Nanobody variants against the terminase small subunit

The nanobody covered a helical surface of the terminase small subunit, where exposed hydrophobic side chains lie among charged ones. All structures and outcomes described here were computed, so however plausible they seem, they remain unmeasured predictions.

Target sequence: MSTFAVFGMTLDVAMAEARKTIKTTRPDPKRPGHKIELSVEDWLIKVTQKAEQIMGGVRLKQLSPLFDAPQYAEHFIELARKGSKCRDMRIKAKRALLDAQGEPLINPKTKAPKVGFTEWPPKEESKVAVAPAQRV

Starting nanobody: QLQLVESGGGLVQPGGSLRLSCEASGFTGIIILVGWYRQAPGKQRELVAFILIDGYLYYADSVKGRFTISRDNAKNTVYLQMNSLRPEDTAIYYCAALTRKGGEFRRYWGKGTPVTVSS

Structure prediction before any mutation:
């Protein structure tokens, strides 16, 4: 049984990452080795600018919990677009990974089945020009 | 144009409570934060509290533990619950929003709602 999650980037997630990255102090240019406090306003500007850099990048993050059906992930994307700026939103299916014989891949150290995220819908249903038939 | 409308101010005794509301309308672009500033007579406007787009909350030290900011996205409204009010909290309270659109920051202000804490 597959579960589904939304991957992408939103401005609110980028803001949270930026806020954790941008410090509330900066080096004092007049006193090497000392720091001065940023005003809240200056800090907000730096955080917002960093968040926009993250939005301009290529990194994706899991944005949603797991859903039992892809329709719930689709609805999550619709709500996310109304609430924030989004980029590269996609759905991935979480499932047991299989070998070429259809048998579960096993982590040799833990002896548990490997689980991972795969593209949804499957690539052969994609509008991408490169298809599996090119392998023949 | 983003419009911000405050309500809920008034006269209250020390130790009392008030709840301010700020309703946003006419919105275009992205709102980075909504928050509250206050200005007492003869003093500069100061930041009281804000809520960021990601849910992060900020409070000035003078109000921590007494004031609570919250957001109702369905109503496009931000609230400031003010408890244990002191005469020093007397001021005009302004709702403010910081927006980002087309690479430009803009700040929008409400008209303000007066709060008086006096016996």

Numbering is sequential along each chain, with no antibody scheme. Initially, the binder's CDR1 touched target Leu11, Leu44 and Thr48, CDR2 reached from target Asp12, Met15 and Arg19 across to Val40 and Leu44, and CDR3 lay along target Glu41 to Glu52. Each trial changed the best binder so far, called the parent sequence.

Trial 1 made D54M in CDR2. Binder Asp54 had touched target Asp12, Met15 and Ala16, with a hydrogen bond to the Ala16 backbone and a salt bridge to Arg19. The calculation strongly disfavored the change. No reliable pose emerged, plausibly because methionine cannot replace those polar interactions.

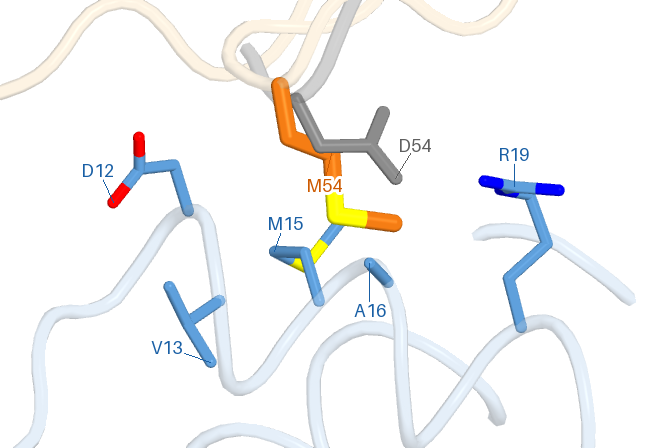
D54M laid onto the parent's pose near target Asp12, Met15, Ala16 and Arg19, with the old side chain gray, the new one orange and target residues blue. These views use one predicted model apiece and draw its polar contacts as dashes; the text follows the consensus of the predictions, so the two can differ.

Trial 2, Y56E, replaced a CDR2 tyrosine resting against target Arg19. It scored level with the parent sequence, which was retained. The glutamate formed a salt bridge with Arg19, but binder Asp54 lost its packing against target Met15 and Ala16, so gains and losses may have cancelled.

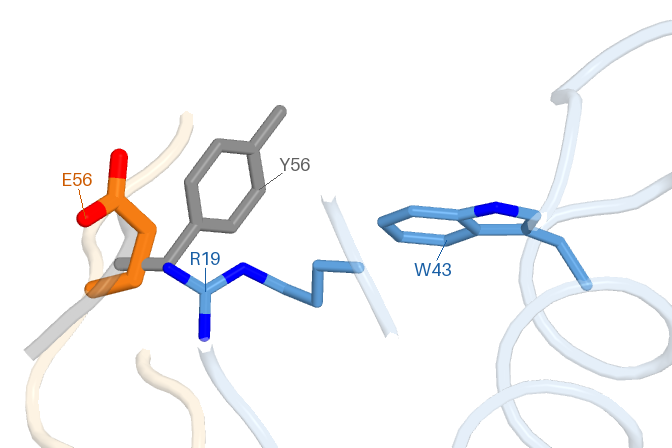
Y56E beside target Arg19 and Trp43.

Trial 3 combined D54Q+Y56E, changing both binder residues that met target Arg19. This was a far poorer predicted binder, with no dependable placement. Since Y56E alone was neutral, suspicion falls on D54Q, which lengthened the side chain and removed its charge.

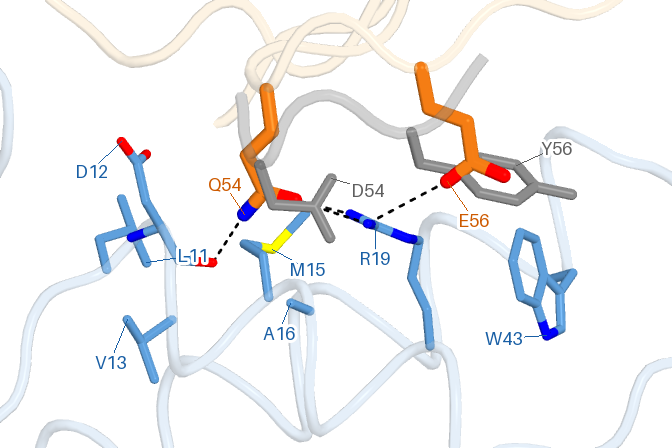
D54Q+Y56E near target Asp12, Met15, Arg19 and Trp43.

In trial 4, L52P+R107S replaced a CDR2 leucine touching target Leu44 and a CDR3 arginine paired with target Glu41. The variant scored far below the parent sequence, and its pose was uncertain. Proline may have distorted CDR2, and serine cannot form the salt bridge, but the effects were not separated.

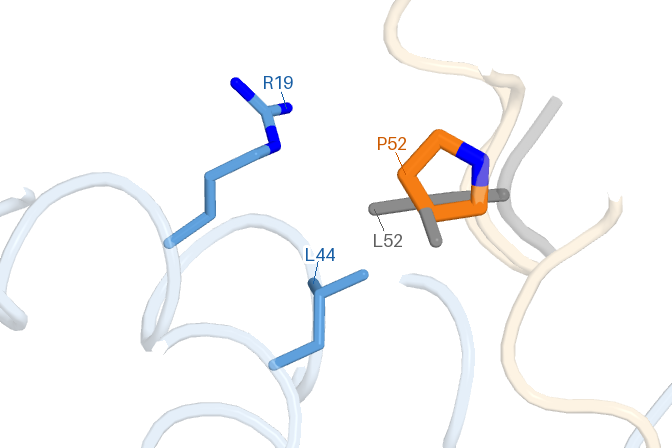
L52P with target Arg19 and Leu44.

Trial 5 tested Y56W at the tyrosine lying against target Arg19. The calculation favored it, and it was carried forward. Tryptophan kept that contact and reached target Trp43, while binder Leu52 gained contacts with target Met15 and Arg19. The larger ring probably covered this patch more fully.

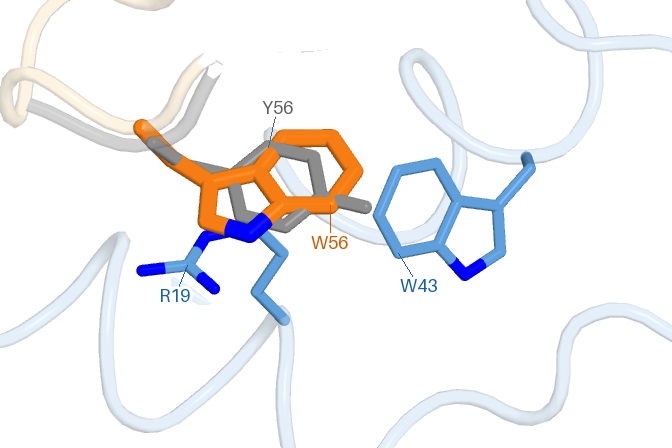
Y56W beside target Arg19 and Trp43.

Trial 6 introduced I53R+L98K+R107K. Binder Ile53 had touched target Met15, binder Leu98 had no steady partner, and binder Arg107 had paired with target Glu41. The variant was predicted to bind much more weakly and could not be placed reliably. New charges at two hydrophobic positions may have been costly, though no single change can be blamed.

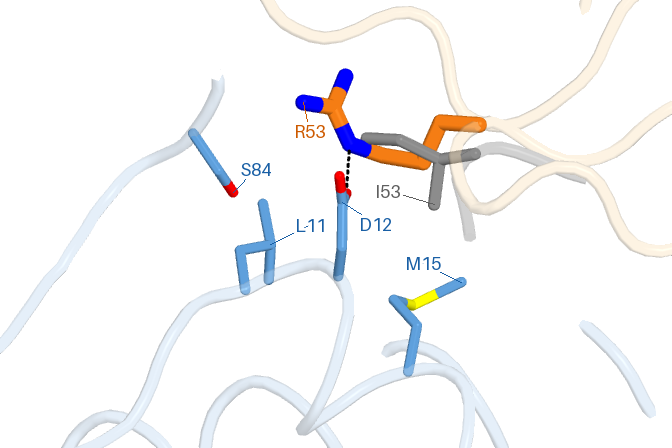
I53R near target Leu11, Asp12 and Met15.

Trial 7 made L33F+R100K+F105H. The old residues had, respectively, grazed target Leu44, paired with Glu52, and covered Ile45 and Thr48. The result was a poorer predicted binder. Lysine kept the salt bridge and the new phenylalanine met target Glu41 and Leu44, but histidine held only Ile45. Contacts elsewhere also disappeared, including binder Asp54's hydrogen bond, so the cost may have been distributed.

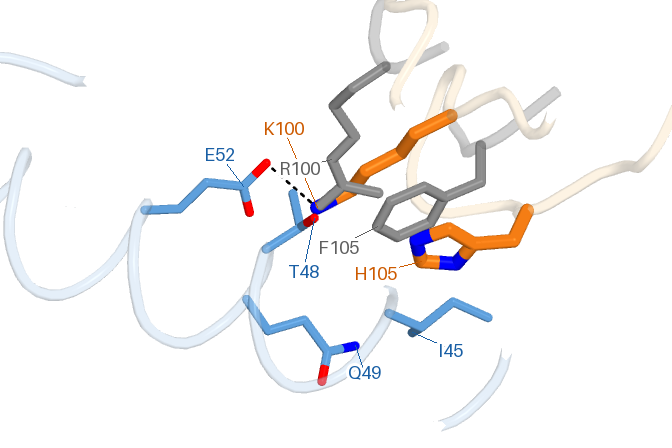
R100K+F105H along target Ile45, Thr48, Gln49 and Glu52.

Trial 8, I32K, changed a CDR1 isoleucine seated against target Thr48. It was heavily disfavored by the calculation and yielded no trustworthy pose. Lysine probably fitted badly because shielding a charge from water is expensive without a partner.

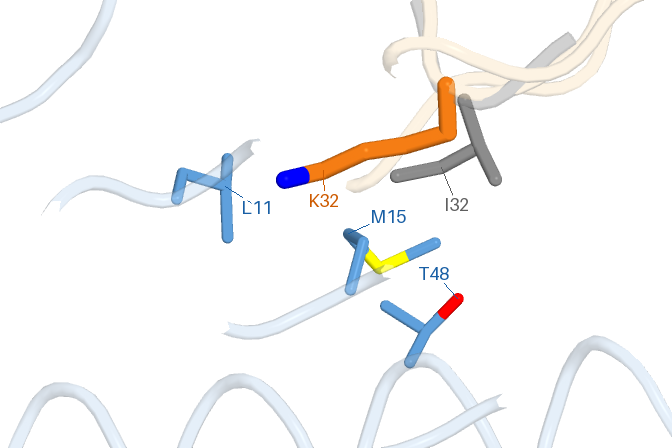
I32K laid onto the parent's pose near target Leu11, Met15 and Thr48.

Trial 9 made I30L where CDR1 touched target Leu11. The variant scored above the parent sequence and replaced it. Leucine touched the same residue, and binder Asp54 lost its packing against target Ala16, so the contacts do not explain the gain.

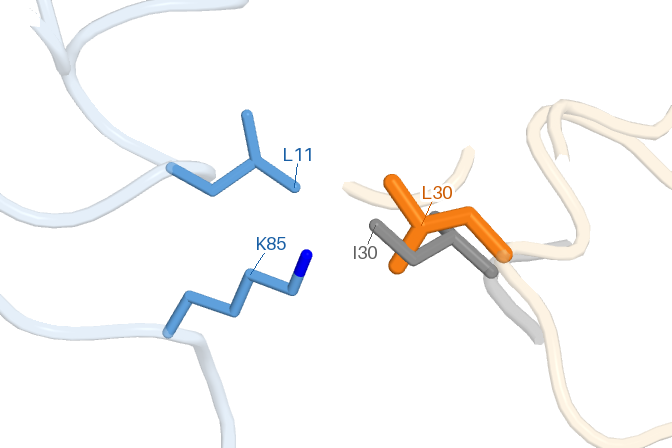
I30L with target Leu11 and Lys85.

Trial 10, W56Y, restored tyrosine where tryptophan had met target Arg19 and Trp43. Predicted binding was about unchanged, and tryptophan stayed. The Trp43 contact vanished, as did that between binder Leu52 and target Met15. Set beside trial 5, this suggests that the larger ring's value depended on the surrounding sequence.

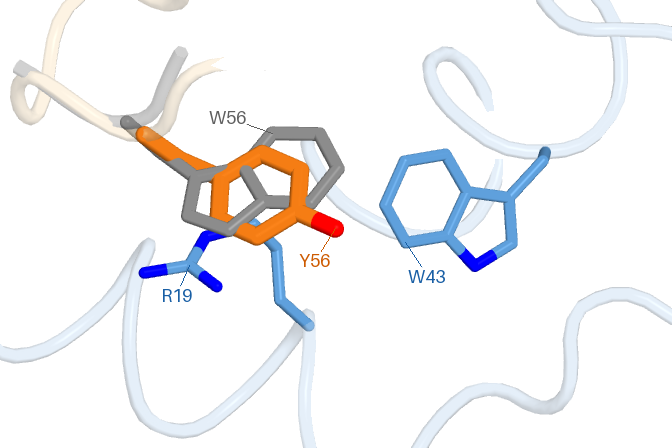
W56Y beside target Arg19 and Trp43.

Trial 11 paired L33V+F50M. The leucine had only brushed target Leu44, while the phenylalanine had lain against target Val40 and Leu44. This was a better predicted binder, and both changes were kept. Valine settled against Leu44, and methionine retained both of the ring's partners. Less bulk may have allowed a closer fit, though either change could be responsible.

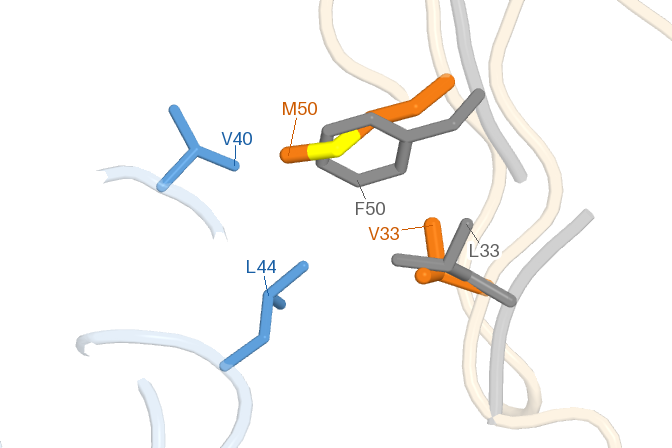
L33V+F50M facing target Val40 and Leu44.

Trial 12 made M50A+L52T+I53F in CDR2. The methionine had touched target Val40 and Leu44, the leucine Arg19 and Leu44, and the isoleucine Met15. Predicted to bind more tightly, the variant became the parent sequence. Alanine made no steady contact and threonine kept only Leu44, but phenylalanine spanned target Leu11 and Met15. Binder Trp56 now also reached target Val40 and Leu44, and binder Tyr58 met Val40. The smaller side chains may have made room for these aromatics, but the credit belongs to the set.

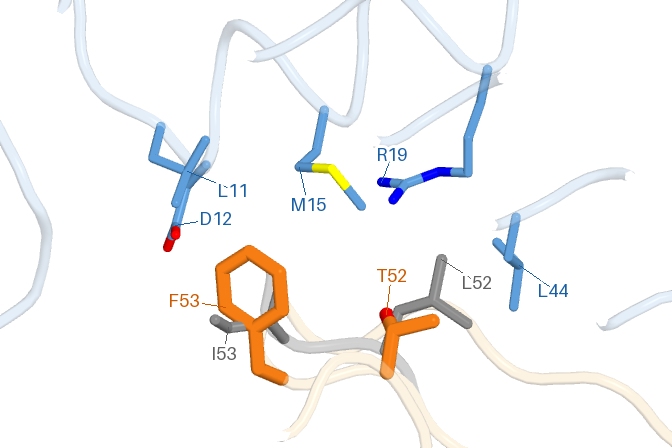
L52T+I53F near target Leu11, Met15, Arg19 and Leu44.

Trial 13, D54W, replaced the aspartate that touched target Asp12 and Met15 and paired with Arg19. It scored far below the parent sequence. Tryptophan lay against target Met15 and Leu44, but the salt bridge was gone, and binder Trp56 lost its own Leu44 contact. As with methionine and glutamine, the missing negative charge was a likely cause.

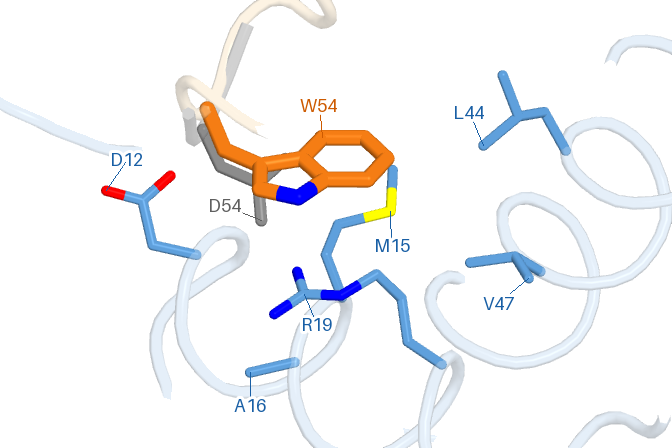
D54W among target Asp12, Met15, Arg19 and Leu44.

Trial 14 tested Y58L+L98F. The tyrosine had rested on target Val40, and the CDR3 leucine by now touched target Glu41 and Ile45. The calculation strongly disfavored the pair. Both replacements kept those partners, and binder Tyr37 gained a hydrogen bond to Glu41, yet binder Trp56 came away from target Val40 and Leu44. The altered shapes perhaps disturbed neighboring packing.

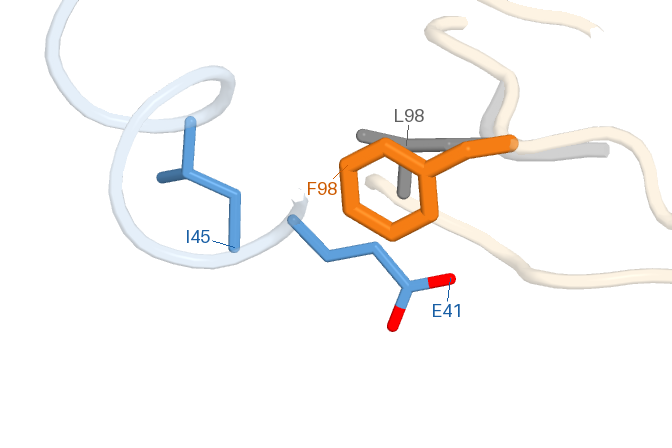
L98F beside target Glu41 and Ile45.

Trial 15 made L98I alone, at the same leucine against target Glu41 and Ile45. The calculation showed no real preference, so leucine remained. Isoleucine lost Ile45 while binder Tyr37 gained a hydrogen bond to target Glu41, possibly an even trade.

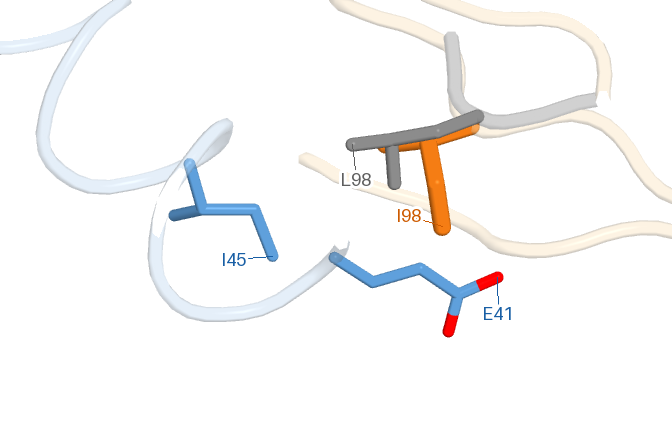
L98I beside target Glu41 and Ile45.

Trial 16 combined F53I+W56Y+L98I. The phenylalanine had covered target Leu11 and Met15, the tryptophan Arg19, Val40, Trp43 and Leu44, and the leucine Glu41 and Ile45. Much weaker binding was predicted. Binder Ile53 only skimmed its partners, binder Tyr56 kept just Arg19 and Trp43, and binder Ile98 just Glu41. Because L98I alone was neutral, shrinking one or both aromatics probably mattered most.

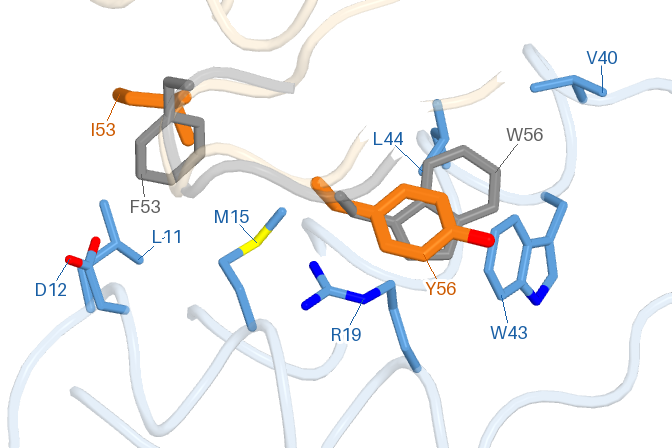
F53I+W56Y near target Leu11, Met15, Arg19, Val40, Trp43 and Leu44.

Trial 17, V33L, enlarged the CDR1 valine touching target Leu44. It scored about the same and was not adopted. Leucine kept the contact, and binder Tyr37 gained a hydrogen bond to target Glu41. Either aliphatic side chain apparently fitted here.

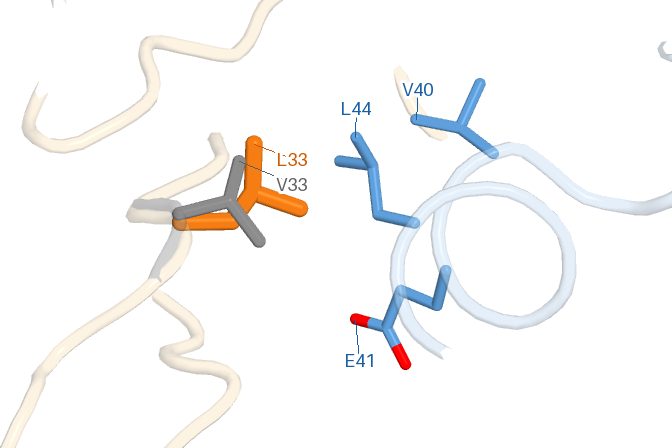
V33L with target Val40, Glu41 and Leu44.

Trial 18 made L30K at a leucine that now only grazed target Leu11. The variant was neither favored nor disfavored, and the parent sequence stood. Lysine lay against Leu11, while binder Ile32 lost target Thr48. Its hydrocarbon stem may have supplied the contact while its charge stayed in water.

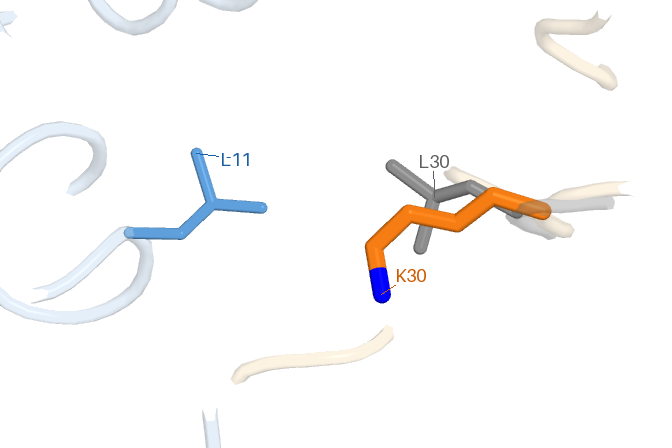
L30K beside target Leu11.

The best design overall came from trial 12 and carried I30L+L33V+F50A+L52T+I53F+Y56W. It was a far better predicted binder than the start, with a confidently modelled interface.

Final nanobody: QLQLVESGGGLVQPGGSLRLSCEASGFTGLIIVVGWYRQAPGKQRELVAAITFDGWLYYADSVKGRFTISRDNAKNTVYLQMNSLRPEDTAIYYCAALTRKGGEFRRYWGKGTPVTVSS

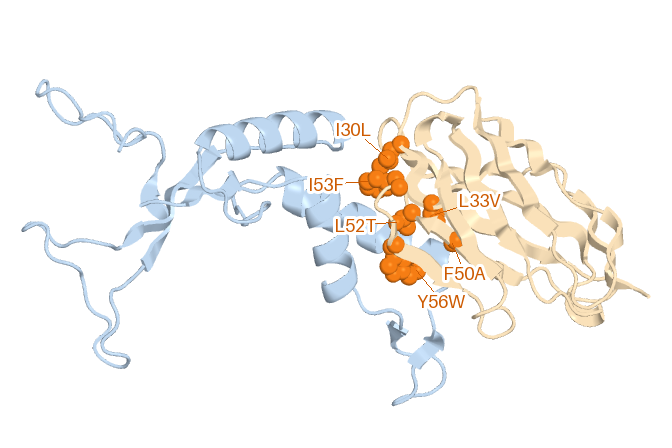
The final complex, with the target pale blue, the binder pale orange and side chains that differ from the start as orange spheres.

Against this target, the predictions favor an aspartate at binder position 54, paired with target Arg19 and flanked by large aromatics: binder Phe53 over target Leu11 and Met15, and binder Trp56 across target Arg19, Val40, Trp43 and Leu44. These were favored in company with small residues at binder positions 50 and 52. Binder Ile32, Tyr58, Leu98 and Phe105 extend the packing along the target helix from Val40 to Gln49. Binder Arg100 and Arg107 pair with target Glu52 and Glu41, although neither was tested alone.

The calculations leave room in the binder for leucine or lysine at 30, valine or leucine at 33, and leucine or isoleucine at 98. They argue against uncharged replacements at 54 and lysine at 32. With less certainty, since the changes came in groups, they also discourage proline at 52, positive charges at 53 and 98, leucine at 58 with phenylalanine at 98, and shrinking the aromatics at 53 and 56 together.